# Designing a minibinder against a GspH domain protein

The target is a general secretion pathway GspH domain-containing protein from Candidatus Zambryskibacteria.

Target sequence: MAVVVSNQTKYTDGLALSTLADEISLTISQAQAYGAGVRETAPGSLKFDAAYGLSFTTSSNKTYIYFADQDGDKIYDVGESLSQIEISRGNYISNICAVLPGNVSECGIGQVDISFTRPKTEPIFAFSASWPTAIGAKIILMSPAGDDRSVTVYSSGQITVQ

Starting binder: NPELERLAAEAERLYDELFPLFNRVIRLMRSGGDPGEIERLKREWKRQKAEFEAALRAYEAAQ

Here is the predicted structure of the unmutated complex.
Amino acid sequence: MAVVVSNQTKYTDGLALSTLADEISLTISQAQAYGAGVRETAPGSLKFDAAYGLSFTTSSNKTYIYFADQDGDKIYDVGESLSQIEISRGNYISNICAVLPGNVSECGIGQVDISFTRPKTEPIFAFSASWPTAIGAKIILMSPAGDDRSVTVYSSGQITVQ
Amino acid sequence: NPELERLAAEAERLYDELFPLFNRVIRLMRSGGDPGEIERLKREWKRQKAEFEAALRAYEAAQ
Repeated sequence: MAVVVSNQTKYTDGLALSTLADEISLTISQAQAYGAGVRETAPGSLKFDAAYGLSFTTSSNKTYIYFADQDGDKIYDVGESLSQIEISRGNYISNICAVLPGNVSECGIGQVDISFTRPKTEPIFAFSASWPTAIGAKIILMSPAGDDRSVTVYSSGQITVQ
Repeated sequence: NPELERLAAEAERLYDELFPLFNRVIRLMRSGGDPGEIERLKREWKRQKAEFEAALRAYEAAQ
């Protein structure tokens, strides 16, 4: 009984980590689509400064932030959870990396914001340290058992899970 | 411009449909929903995302 419960718990924890990586990947891709399609709020509006994106930190490593345009009604059902999204089942953000040319990862970064603005699908990266040559951002997720998965967003707009 | 208005309306419709579908996928993933249903909805979301992006490109090309 205990062995069977232990094996199922470990299997469930592994599935939870993969699900988390998929969730984050989908959320970035949704922000990308909405960032590209942000509408002017009025005909002839002089300014259209809406953005969609995500914020990740290692100091608050069991949450991440989805931030969205103030065009509010379409985000309300996710709005309060969109500003801060909980990571459950003991998984956490273990590292944040800048991806450099040559596919070199420089890790130990405390925070990255990944945002999308009209009309591009290409992200804007804001790292807590300066990485002007970065071609991507990588979020490393870890389970309590020490398994890891990563989500990488490239400056091209491509989003991958490993 | 009536053509531009039609293209904008199509892009807007697809924009409006995409977020509820995304929310449905996320809610199923978080609640431990049926994996087959999650995959089906993810595929539908991806299809609608591509359709929206194409509609947006068509609108922008007509401006």

All structures and outcomes described here are computed predictions, and none comes from an experiment.

## F52V

The binder's F52, on its second helix, rests against target A33. With valine there, predicted binding is reduced. V52 only grazes A33, the binder shifts, and its Y15 loses hydrogen bonds to target Y34 and Y52. Valine is probably too short to fill the space that the ring occupies.

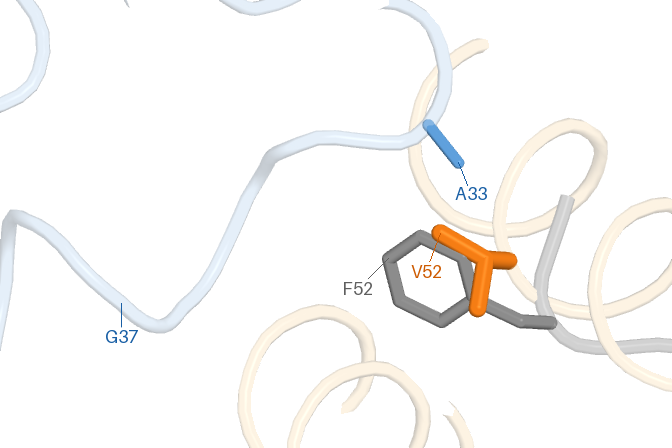
F52V beside target A33 and G37, with the old side chain in gray, the new one in orange and target residues in blue. Here and below, any dashes link polar atoms that lie close in one sampled model; the description keeps to bonds found in a majority of the models.

## L18W

On the binder's first helix, L18 lies against target Y34. The tryptophan candidate is a poorer predicted binder than the starting design. W18 contacts target Q30 and A33 instead, while binder Y15 and F19 lose their backbone hydrogen bonds with Y34. The bulky ring may disturb how its neighbors sit.

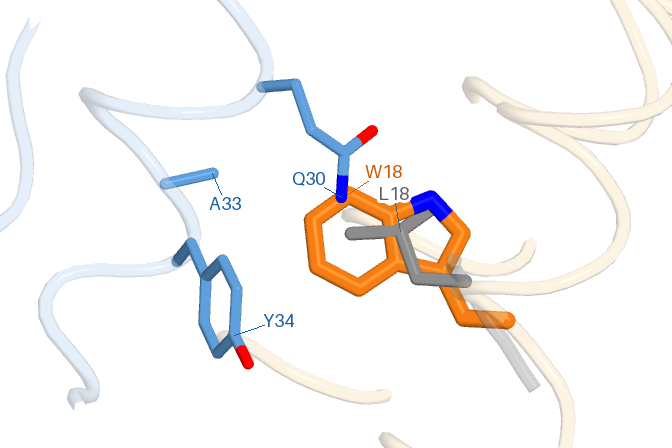
L18W with target Q30, A33 and Y34.

## E53K

Binder E53, on the second helix, just brushes target A33. Reversing its charge lowers predicted affinity. K53 finds no lasting partner on the target, and so small a change in contacts does little to explain the loss.

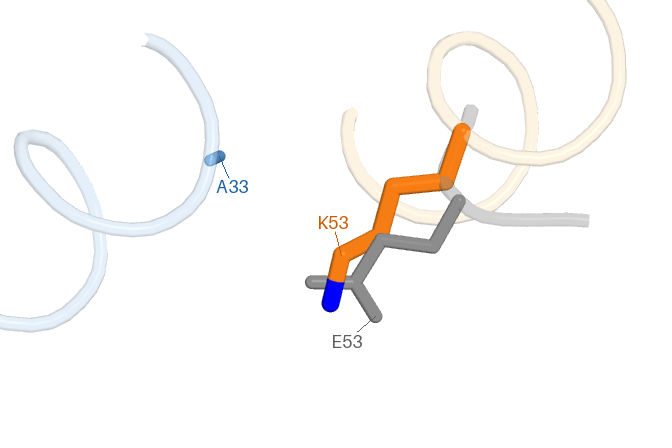
E53K next to target A33.

## E53F

This candidate replaces the same glutamate, at the edge of target A33, with phenylalanine. Predicted binding is improved, and E53F becomes the best design so far. The binder settles into a shifted position with F53 against target A33, A36 and T121. Their methyl groups likely suit a broad, uncharged ring better than a charged side chain.

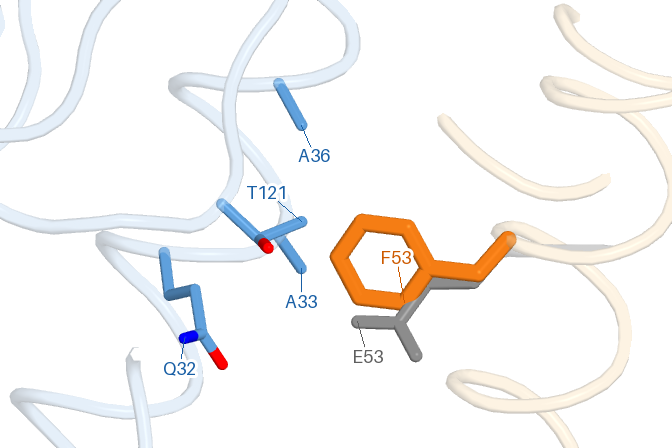
E53F among target Q32, A33, A36 and T121.

## W45Y

W45, on the binder's second helix, covers target L26, S29 and Q30 and hydrogen-bonds to Q30. Predicted affinity decreases with tyrosine. Y45 keeps these contacts and even adds a hydrogen bond to the Q30 backbone, but binder Y15 loses its hydrogen bonds and binder L18 leaves target Y34. The larger tryptophan may seat the whole binder better.

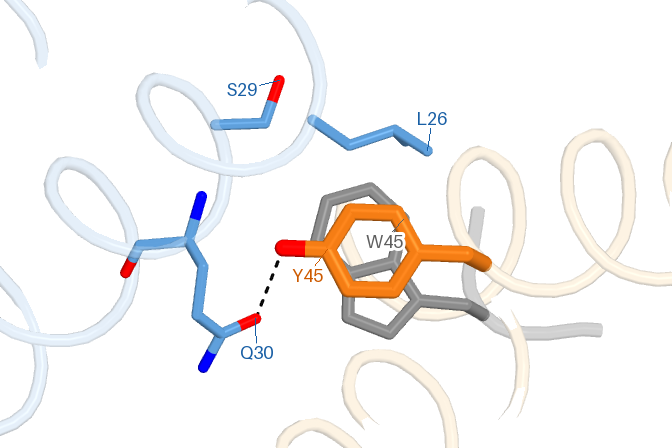
W45Y against target L26, S29 and Q30.

## V25Y

Binder V25, on the first helix, touches target L26. Tyrosine makes this a much poorer predicted binder, and no reliable bound arrangement emerges. A plausible reason is that a long, rigid ring cannot fit where a compact valine meets the target's helix.

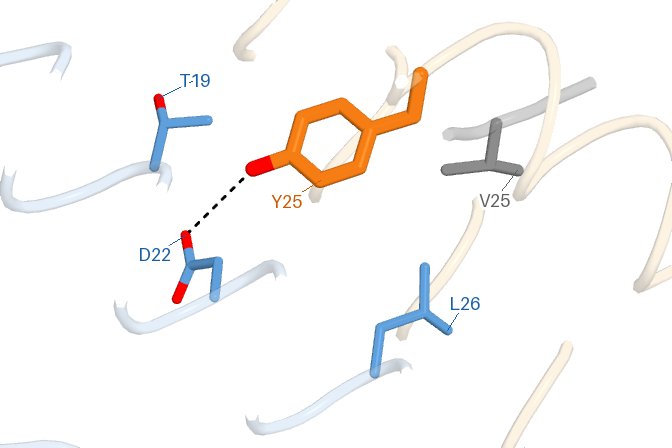
V25Y near target T19, D22 and L26.

## Y15I

Y15, on the binder's first helix, contacts target Y34 and G37, makes a backbone hydrogen bond with Y34 and hydrogen-bonds to target Y52. With isoleucine, predicted binding is essentially unchanged, and the mutation is not kept. The binder shifts and I15 lies against target A33 and Y34. Nonpolar contact apparently makes up for the lost hydrogen bonds.

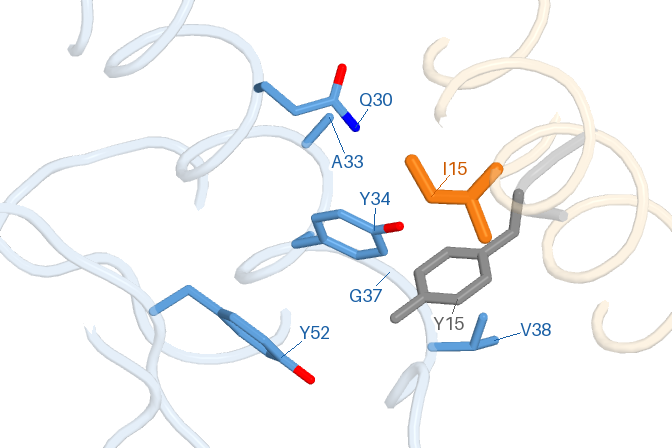
Y15I with target Q30, A33, Y34, G37, V38 and Y52.

## F53R

The binder's F53 spans target A33, A36 and T121. Predicted affinity is lower with arginine. R53 reaches the same residues, so the difference probably lies in chemistry: a charged group pays to shed water, and none of these partners offers an opposite charge in return.

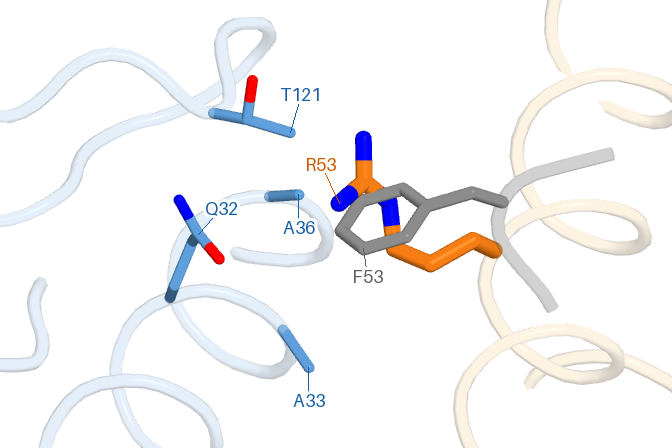
F53R beside target Q32, A33, A36 and T121.

## K49M

Binder K49, on the second helix, hydrogen-bonds to target Q32 and leans on A33. Methionine sharply reduces predicted binding, leaving the binder's placement uncertain. It resembles the nonpolar stem of lysine but lacks the amino group, which suggests that this spot needs a charged or hydrogen-bonding tip.

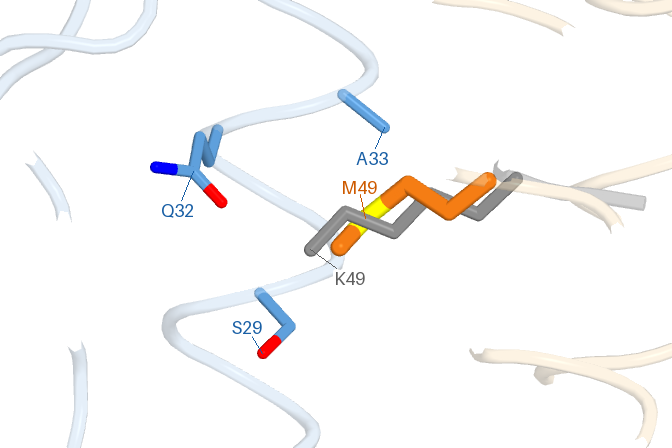
K49M near target S29, Q32 and A33.

## R30V

Near the end of the binder's first helix, R30 forms a salt bridge with target E23 and a hydrogen bond to the backbone of target E86. Predicted affinity decreases steeply with valine, and the complex cannot be modelled with confidence. A short hydrocarbon side chain can make neither interaction, which likely accounts for the drop.

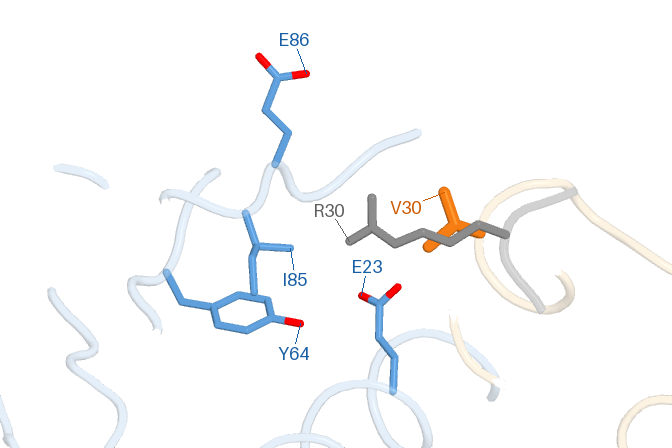
R30V with target E23, Y64, I85 and E86.

## L18F

Phenylalanine here replaces binder L18, which sits against target Y34. The candidate is a far poorer predicted binder, with no dependable docking position. Together with L18W, this suggests that rings fit badly here, though size alone does not explain why the smaller ring is the more disruptive.

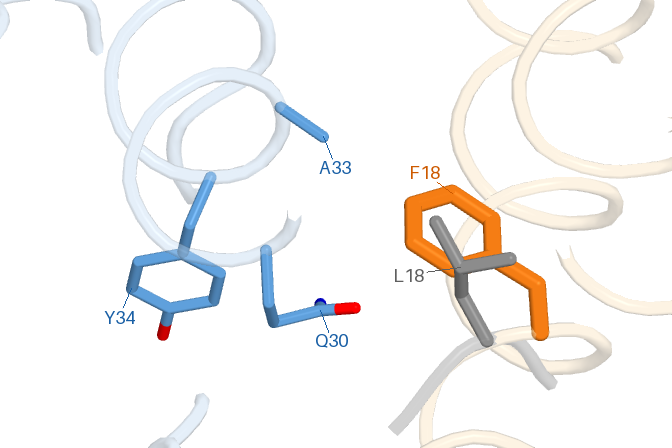
L18F alongside target Q30, A33 and Y34.

## E12D+F53Y

Binder E12, on the first helix, lies against target R39 and forms a salt bridge with it, while binder F53 covers target A33, A36 and T121. With both mutations, predicted affinity is higher, and this candidate becomes the best design so far. D12 keeps the salt bridge. Y53 stays against A33 and T121, gives up A36 and adds a hydrogen bond to the A33 backbone. That bond may help, but neither mutation is tested alone, so the gain belongs to the pair.

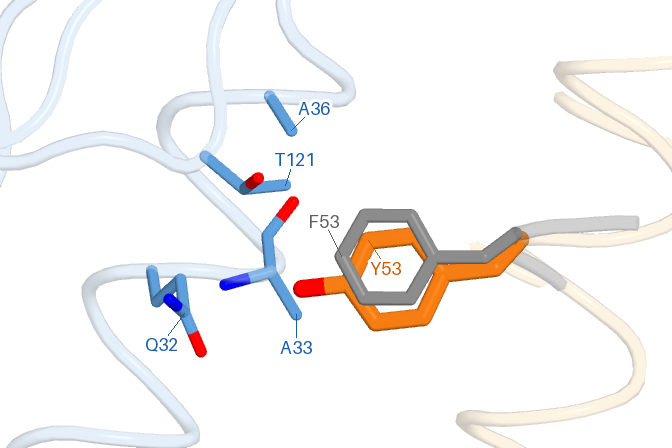
The F53Y mutation of this pair, with target Q32, A33, A36 and T121.

## A8V

A8, early in the binder's first helix, makes only glancing contact with target R39. Predicted binding is greatly reduced with valine, and no convincing complex results. The contacts do not explain this. Valine favors helices less than alanine does and might also crowd the binder's own fold.

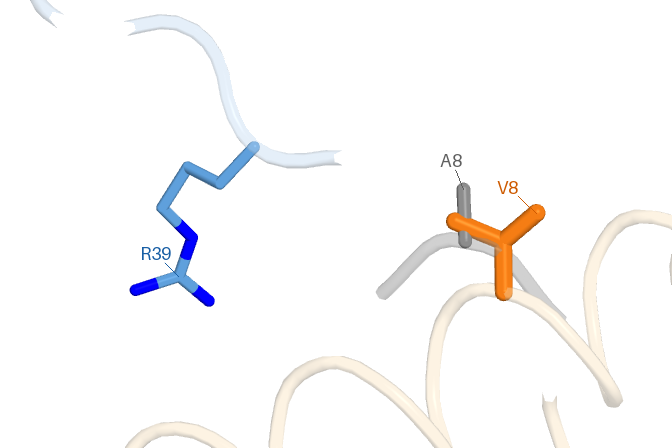
A8V next to target R39.

## F22M

Binder F22, on the first helix, lies across target L26, T27 and Q30. Methionine gives a much lower predicted affinity, and the binder has no well-defined place on the target. A thin, flexible chain probably cannot replace the flat surface that the ring presents to this helix.

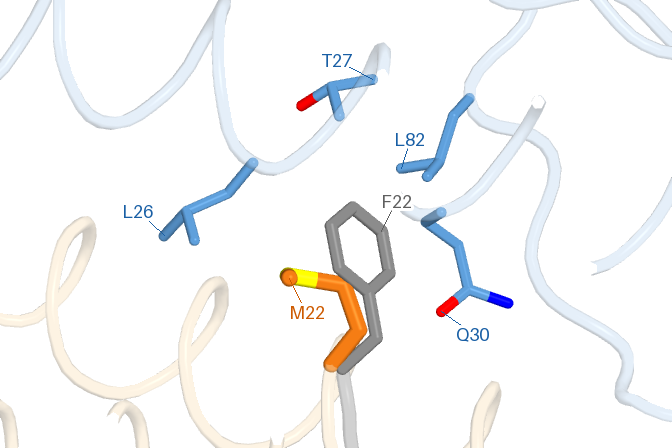
F22M laid onto the earlier design's pose, with target L26, T27, Q30 and L82.

## F22W

The same phenylalanine, over target L26, T27 and Q30, now becomes tryptophan. Predicted binding is reduced, though less than with methionine. W22 retains all these partners, so the contacts give no clear cause. The site seems to prefer a ring, with phenylalanine the closer fit.

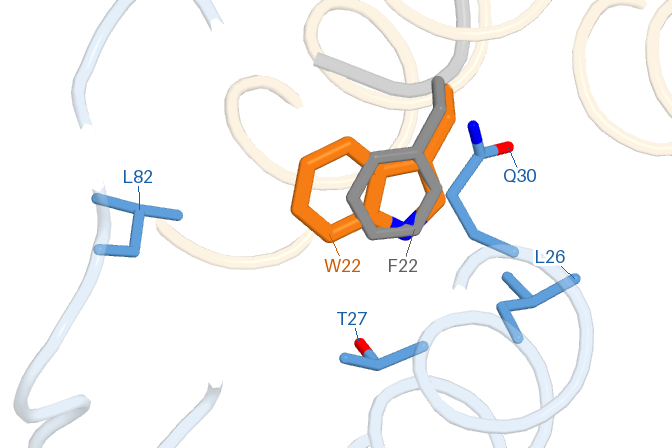
F22W against target L26, T27, Q30 and L82.

## R30L

Leucine replaces binder R30, the partner of target E23 and the E86 backbone. Predicted affinity falls a long way, and the binding mode becomes uncertain. Leucine is larger than valine and better suited to a helix, yet it fares similarly, pointing to arginine's charge, reach and hydrogen bonding as what is missing.

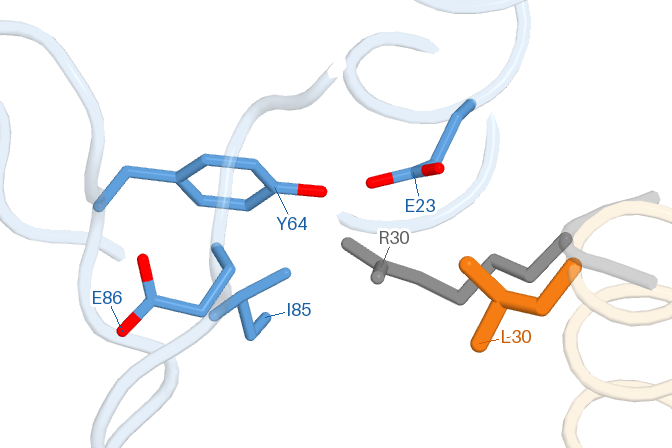
R30L laid onto the earlier design's pose, with target E23, Y64, I85 and E86.

## L18E

In the best design so far, binder L18 only skims target Q30, A33 and Y34. The glutamate candidate is a much poorer predicted binder and yields no trustworthy bound structure. Such light contacts hardly explain the loss. Leucine may support the binder's own packing, in a space that suits neither a charge nor a ring.

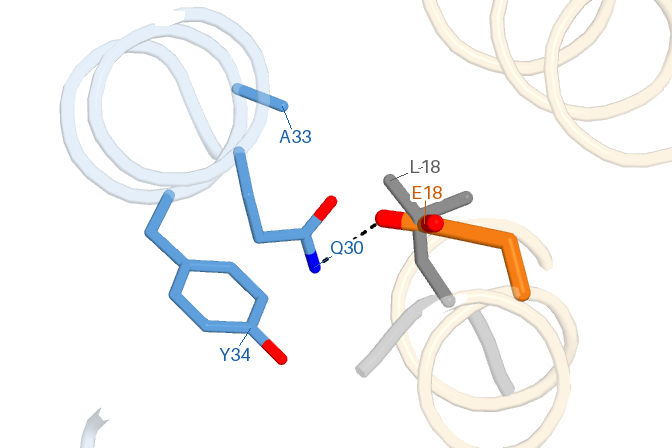
L18E near target Q30, A33 and Y34.

## Y15L

Binder Y15 now touches target Y34, G37 and K74, and still has its hydrogen bonds with Y34 and target Y52. Predicted affinity increases with leucine, and the mutation is kept. L15 gives up those bonds and nestles against target A33 and Y34. Binder L18, V25 and R30 gain contact with target Q30, L26 and E23 respectively, suggesting that the first helix sits more snugly. Isoleucine reaches the same partners without a gain, so leucine's shape or helix preference may matter, although the two are tested in different backgrounds.

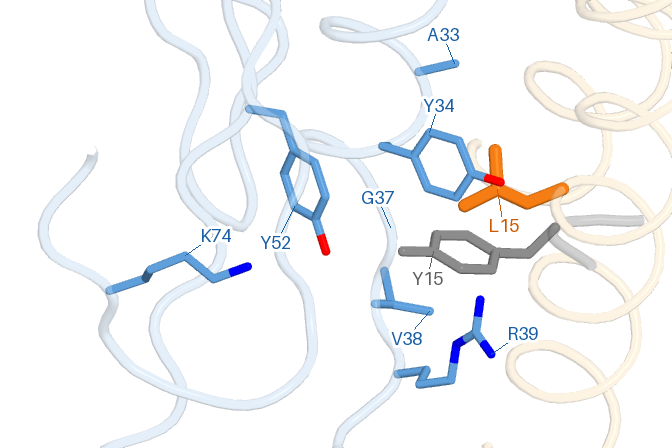
Y15L with target A33, Y34, G37, V38, R39, Y52 and K74.

## The final design

The best design overall carries E12D+Y15L+F53Y. It is a far better predicted binder than the starting design, and its interface is modelled with confidence.

Final binder: NPELERLAAEADRLLDELFPLFNRVIRLMRSGGDPGEIERLKREWKRQKAEFYAALRAYEAAQ

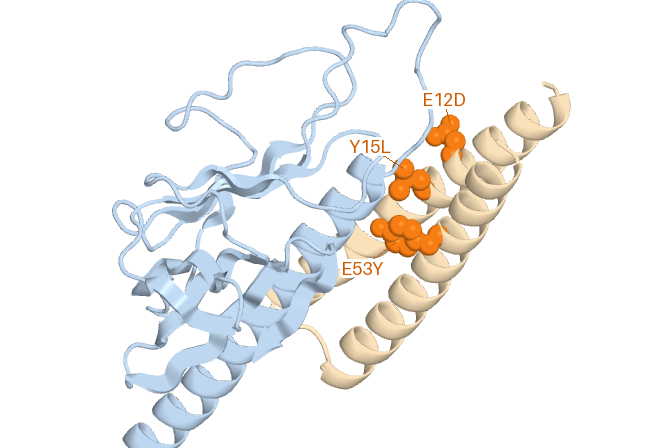
The whole final complex, with the target in pale blue, the binder in pale orange and side chains that differ from the start as orange spheres.

## What this target wants from a binder

The predictions favor two helices laid along the target's helical stretch from T19 to A36, with a mostly nonpolar center. At binder positions 22 and 45 they favor phenylalanine and tryptophan respectively, covering target L26 through Q30, and a compact valine at 25 beside target L26. Around target A33 and Y34, they favor leucine at binder positions 15 and 18 and phenylalanine at 52. Binder position 53 does best with an aromatic ring against target A33 and T121. Binder F19, M29 and L56 also contribute contacts, but are never varied.

Around this center, the predictions favor specific polar partners: arginine at binder position 30 for target E23 and the E86 backbone, and lysine at 49, which hydrogen-bonds to target S29 in the final design. Binder D12 and D16 pair with target R39, and binder K42 with target D22, though the need for these charges is untested. Binder E39 lies near the like-charged target D22, an unexplored possible weakness.

The predictions argue against putting charges at binder positions 18 or 53, rings at 18 or 25, nonpolar side chains at 30 or 49, smaller ones at 22, 45 or 52, tryptophan at 22, or valine at 8. An extra hydrogen bond does not guarantee better predicted binding, and a residue with little target contact is not necessarily free to change.